User: How does this 83-residue minibinder sit on its target, the mannose-specific EIIAB component of the PTS system from Bacilli?

Target: MIGIVISGHGQFASGIYSSIQLIAGEQQEMKAVDFKEGMNVESLKSALNHAVEEVEQGDGVVIFTDIPGGTPFNQSVILSTEKNNIKVIAGTNLPAILDGVFSRNSGLEAFTSKVIESGQSGLQMYKTKEKQETDEENGI

Starting binder: SREERAAALTRILDLVGAMKFNPNPEAYRETARERIEEIARKFSPEEIRRAIEEARRALAKVKPEVVRGILRGQIRVLEAALQ

Structure prediction before any mutation:
């Protein structure tokens, strides 16, 4: 089972975690690490390292972060060069992680490719079609 | 407190880091300019110099090139805010 860590600014990680618990139920080997106001970088790095150790089962760990180039991303990338079988994803949304929950028995490469695709396709603008199918549905 | 101000500066620099990944270089330049002005307004020269020294110490020991690039961009923004 692939381990999952979520990290981001404020309650990004715990907020997404709470949505996953609501939609998909309790998840094993999943941890949220919030980068809260006043937290220093070394405390975040320590919390990320601890979370990775807790969720690692031998199949790899994926760290989902909110924005690329932010402190959670930077520390996760550093950690991924210090340990084997860690992948770091940034620009995370709920569709990406939710798809990941249902794909945890995949190999690490297949898992990461799938969740990136799902995250990218999950960010959509509703478009009104001029053909008949959309006028009645108004909001689908 | 000194820790709270350092954390506030880190959050501003995380915006600069994020814009490095924007595919439009004009968006990065405009965001960098706005953040330089914000840092110069909100932080003392001593606070900015301290942040530069911390970033340079991190750059000396950090290995991943993507993170090194982010740190260099942050140093450039901080240096510009001193001027």
């Amino acid at each position: 089972m692939i381990g999952i860590v979520i990290s981001g600014h404020g309650q990004f990680a715990s907020g997404i975690y709470s949505s996953i618990q609501l939609i998909a139920g309790e998840q094993q080997e999943m941890k949220a690490v919030d980068f809260k106001e006043g937290m220093n970088v070394e405390s975040l790095k320590s919390a990320l390292n601890h979370a990775v150790e807790e969720v690692e089962q031998g199949d790899g760990v994926v760290i989902f972060t909110d924005i690329p180039g932010g402190t959670p991303f930077n520390q996760s990338v550093i950690l991924s060069t210090e340990k084997n079988n860690i992948k770091v994803i940034a620009g995370t949304n709920l569709p990406a992680i939710l798809d990941g929950v249902f794909s945890r028995n995949s190999g690490l490469e297949a898992f990461t490719s799938k969740v990136i695709e799902s995250g990218q396709s999950g960010l959509q603008m509703y478009k009104t079609k001029e053909k008949q199918e959309t006028d009645e549905e108004n909001g689908i | 407190s000194r820790e709270e101000r350092a954390a506030a500066l880190t959050r501003i620099l995380d915006l600069v880091g994020a814009m490095k990944f924007n595919p439009n270089p004009e968006a990065y330049r405009e965001t960098a300019r706005e953040r330089i002005e914000e840092i110069a307004r909100k932080f003392s020269p001593e606070e900015i110099r301290r942040a530069i020294e911390e970033a340079r110490r991190a750059l000396a020991k950090v290995k991943p090139e993507v993170v090194r690039g982010i740190l260099r961009g942050q140093i450039r923004v901080l240096e510009a805010a001193l001027q």

Expert: Every structure and outcome here is computed, and none rests on a binding measurement. Along binder helix 1, Ala7, Thr10, Ala18 and Phe21 meet target Gly38, Phe35, Ile67 and Pro68/Gly69 respectively, while Asp14 hydrogen-bonds to target His9 and Thr71. Binder Val62 and Pro64, in a loop, and Val67 and Ile70, in helix 4, cover the target helix running through Phe73, Asn74, Val77, Ile78 and Thr81.

User: What does F21L do?

Expert: It is expected to hurt badly. Binder Phe21 lies against target Pro68 and Gly69, and with leucine the complex cannot be modelled reliably. This design may depend on the ring's broad surface.

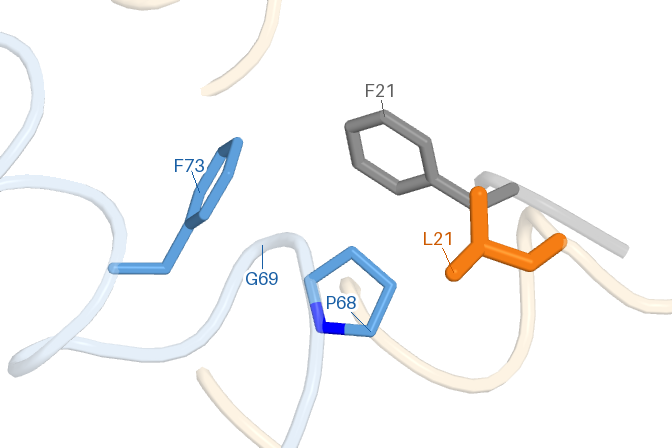
F21L overlaid on the earlier pose near target Pro68, Gly69 and Phe73, with the old side chain gray, the new orange and target residues blue. These views use one predicted model apiece and draw its polar contacts as dashes; only those that persist from model to model count as bonds in the text.

User: And K20S?

Expert: This mutation is expected to help, and becomes the running best. Neither lysine nor serine at binder position 20 keeps hold of the target, so contacts don't explain the gain.

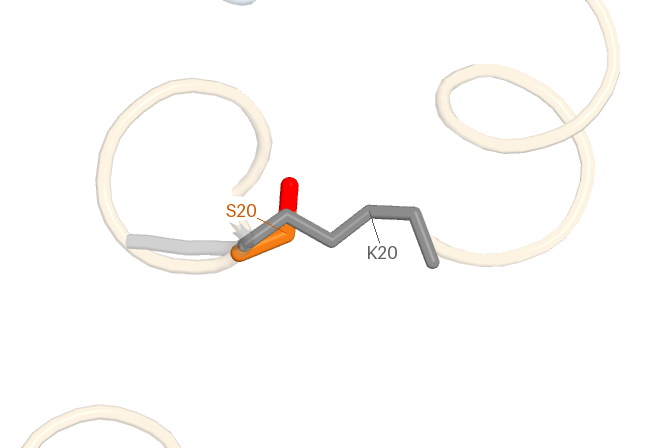
K20S, with no target residue near enough to draw.

User: What about R2E?

Expert: It is expected to hurt, so Arg2 stays. The charge reverses near the start of binder helix 1, but neither side chain engages the target, leaving the cause unclear.

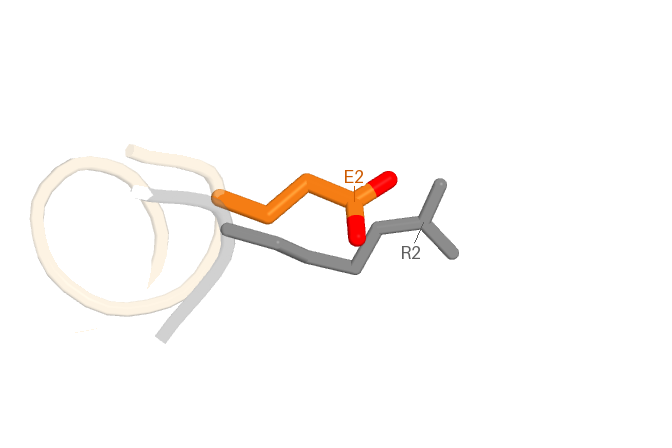
R2E, with no target residue within drawing range.

User: How does A7R/A18V/V67R fare?

Expert: Expect it to hurt severely. Binder Ala7, Ala18 and Val67 normally touch target Gly38, Ile67 and the Asn74/Val77/Ile78 patch, but the mutant has no dependable placement. A long, charged arginine may suit that largely nonpolar patch poorly, though any of the mutations could be responsible.

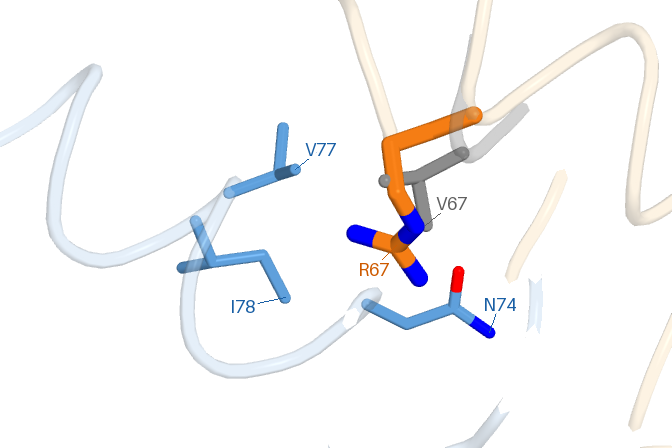
V67R beside target Asn74, Val77 and Ile78.

User: What happens with T10Y?

Expert: The mutation is expected to hurt. Binder Thr10 rests against target Phe35, whereas tyrosine finds no lasting partner. Its ring is perhaps too large to settle where threonine fits.

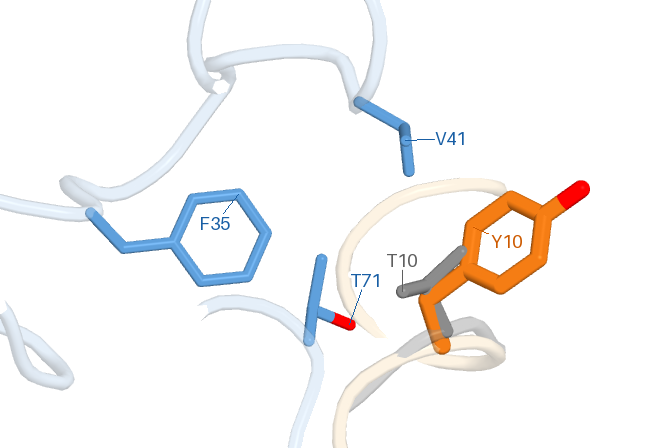
T10Y with target Phe35, Val41 and Thr71.

User: And A18M?

Expert: This one is expected to help and is carried forward. Binder Ala18 reaches only target Ile67; methionine also touches Pro68 and gains a backbone-to-backbone hydrogen bond with it. The longer, flexible nonpolar chain probably fits this loop more fully, although binder Ala7 loses target Gly38.

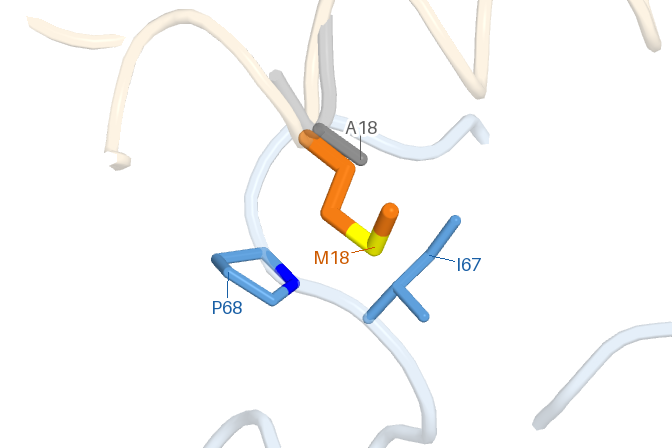
A18M next to target Ile67 and Pro68.

User: What about F21L/V67K/I70L?

Expert: It is expected to hurt a great deal. In the running best, binder Phe21 touches target Pro68, Gly69 and Phe73, Val67 touches Asn74 and Val77, and Ile70 touches Gly69 and Asn74. Changing all three leaves the binder's position uncertain. Lysine puts charge at a nonpolar contact, but F21L has already been costly alone.

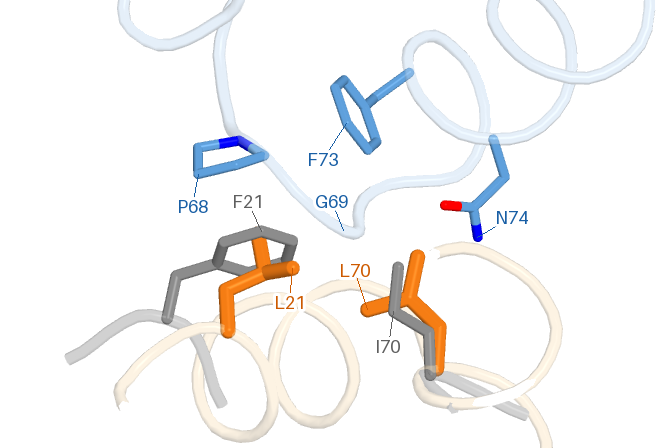
I70L and F21L overlaid on the earlier pose near target Pro68, Gly69, Phe73 and Asn74.

User: How about R11V/A58E/I70V?

Expert: Together these are expected to help, giving a new running best. Binder Arg11 only grazes target Glu37, and neither Val11 nor either residue at 58, in helix 3, makes a firm contact. The shorter Val70 keeps target Gly69 but gives up Asn74, while binder Ala7 regains Gly38. No single mutation can take the credit.

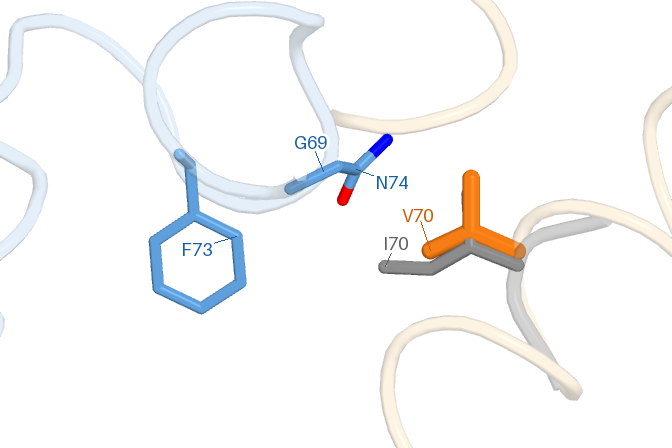
I70V with target Gly69, Phe73 and Asn74.

User: And M19A/F21L/R76E?

Expert: The combination is expected to help, and all three are kept. Binder Leu21 holds target Pro68 and Gly69, as phenylalanine does. Positions 19 and 76 stay clear of the target before and after, and binder Val70 loosens from Gly69. Leucine's earlier setbacks thus seem to depend on the surrounding sequence, though contacts don't explain this gain.

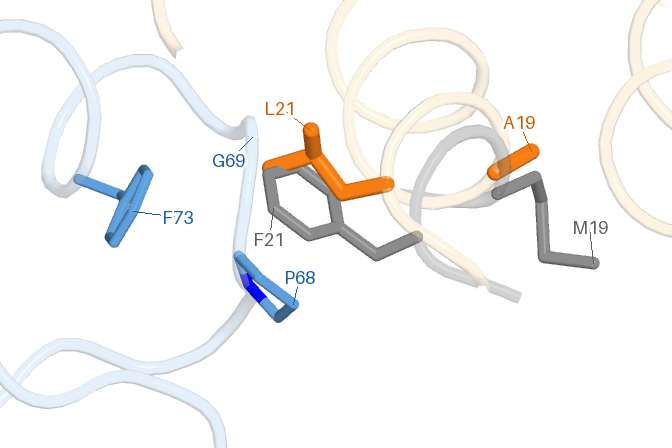
F21L and M19A, with target Pro68, Gly69 and Phe73.

User: What does D14E do?

Expert: It is expected to hurt sharply. Glutamate retains the hydrogen bonds to target His9 and Thr71, including Thr71's backbone, but no longer nestles against His9. Binder Ala7 and Thr10 lose target Gly38 and Phe35, while Val70 regains Gly69. The extra methylene may push this end of helix 1 away.

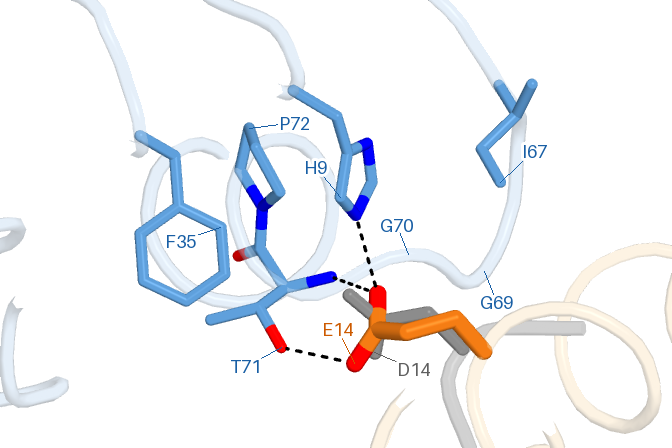
D14E among target residues including His9, Gly70 and Thr71.

User: What about M18A/N22L/V70I?

Expert: Expect this mutant to hurt considerably. Binder Ala18 keeps target Ile67 but loses Pro68, and Leu21 loses Gly69. Ile70 meets Gly69 more firmly than valine does, and loop position 22 stays off the interface. The loss fits methionine's earlier benefit, without isolating it.

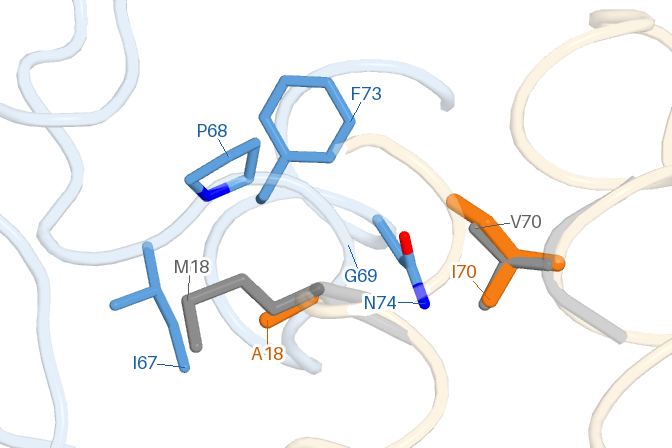
M18A and V70I near target Ile67, Pro68, Gly69 and Asn74.

User: How does G17E/V66Y/Q74V do?

Expert: It is expected to hurt heavily. The original binder residues merely brush the target: Gly17 at Pro68 and Gly69, Val66 at Phe73 and Val77, and Gln74 at Gly69. The mutant yields no trustworthy complex, perhaps because glutamate or tyrosine needs more room than these margins offer.

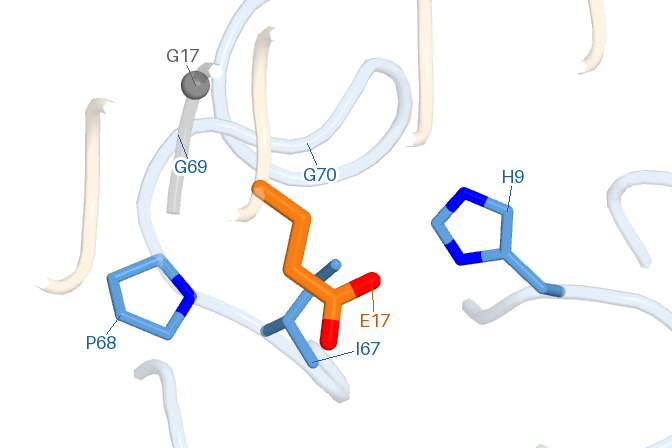
G17E overlaid on the earlier pose near target Ile67, Pro68 and Gly69.

User: And D14Q/P64I/V70Y?

Expert: These are expected to hurt greatly, and the binder's placement becomes unreliable. Glutamine lengthens and neutralizes binder Asp14, the partner of target His9 and Thr71. Isoleucine replaces the rigid Pro64 against target Val77, Ile78 and Thr81, and tyrosine adds bulk where Val70 skims Gly69 and Asn74. Their effects can't be separated.

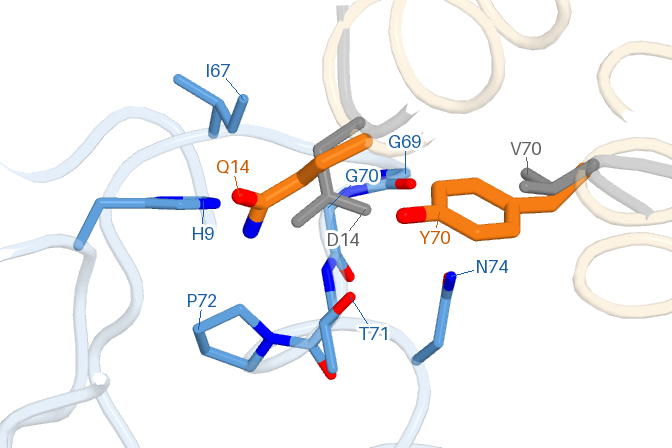
D14Q and V70Y overlaid on the earlier pose near target His9, Gly69, Thr71 and Asn74.

User: What about E3D/L21I/V67A?

Expert: This trio is expected to hurt substantially. Binder Ala67 only grazes target Asn74, surrendering valine's hold on Val77 and Ile78. Ile21 keeps Pro68 but loses Gly69, and Asp3 drops a faint contact with Asn40. Binder Val70 picks up Gly69, yet the reduced nonpolar coverage probably outweighs that.

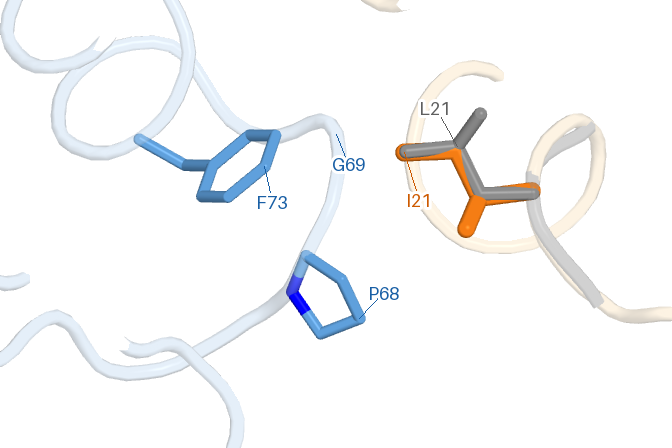
L21I beside target Pro68, Gly69 and Phe73.

User: How about D14Y/P64L/Q74F?

Expert: It is expected to hurt markedly, with no credible bound arrangement. A bulky ring replaces binder Asp14 at target His9 and Thr71, leucine removes proline's constraint beside Val77, Ile78 and Thr81, and phenylalanine replaces a light touch on Gly69. Losing aspartate is a plausible cause, but not the only one.

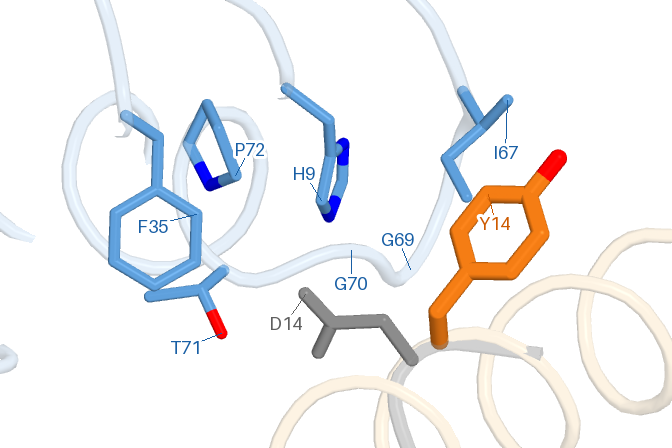
D14Y overlaid on the earlier pose near target His9, Phe35 and Thr71.

User: And A7S/L21Y/E58D?

Expert: The mutant is expected to hurt, so the running best stands. Binder Ser7 adds hydrogen bonds to the backbone of target Gly38 and Met39, Tyr21 adds Phe73 to Pro68 and Gly69, and Val11 reaches His9. Asp58 loses only glancing contacts with Gln75 and Ile78. These mostly added contacts don't explain the decline.

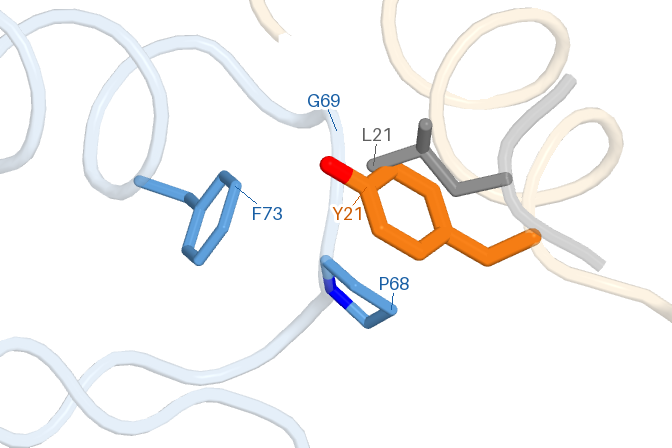
L21Y against target Pro68, Gly69 and Phe73.

User: Which design is best overall, and what does this target want?

Expert: The best carries R11V/A18M/M19A/K20S/F21L/A58E/I70V/R76E. It is predicted to be far better than the start, with a confidently modelled interface.

Final binder: SREERAAALTVILDLVGMASLNPNPEAYRETARERIEEIARKFSPEEIRRAIEEARRELAKVKPEVVRGVLRGQIEVLEAALQ

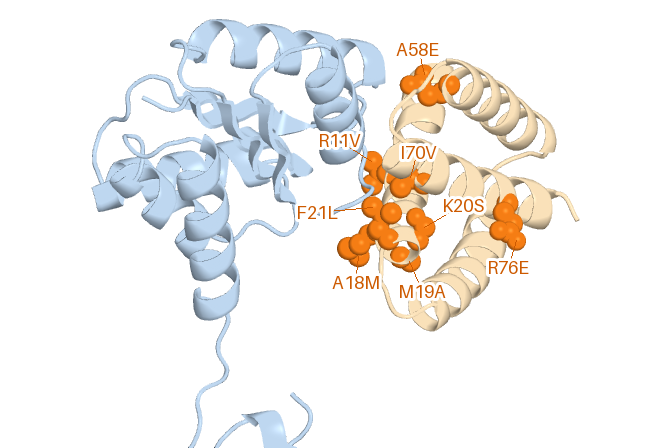
The final complex, with the target pale blue, the binder pale orange and side chains that differ from the start as orange spheres.

The predictions favor aspartate at binder position 14, hydrogen-bonded to target His9 and Thr71, with compact Ala7 and Thr10 against target Gly38 and Phe35. The target's Ile67–Gly69 loop suits methionine at 18 and a nonpolar residue at 21, where leucine serves only in the final sequence context. Binder Val62, Pro64 and Val67 supply nonpolar cover for the target helix around Val77 and Ile78.

They disfavor glutamate at 14, tyrosine at 10 and glutamate at 2. On weaker evidence, from combined mutations, they also argue against charging or shrinking Val67, replacing Pro64, and adding bulk at 17, 66 or 70. Extra contacts alone do not guarantee better predicted binding.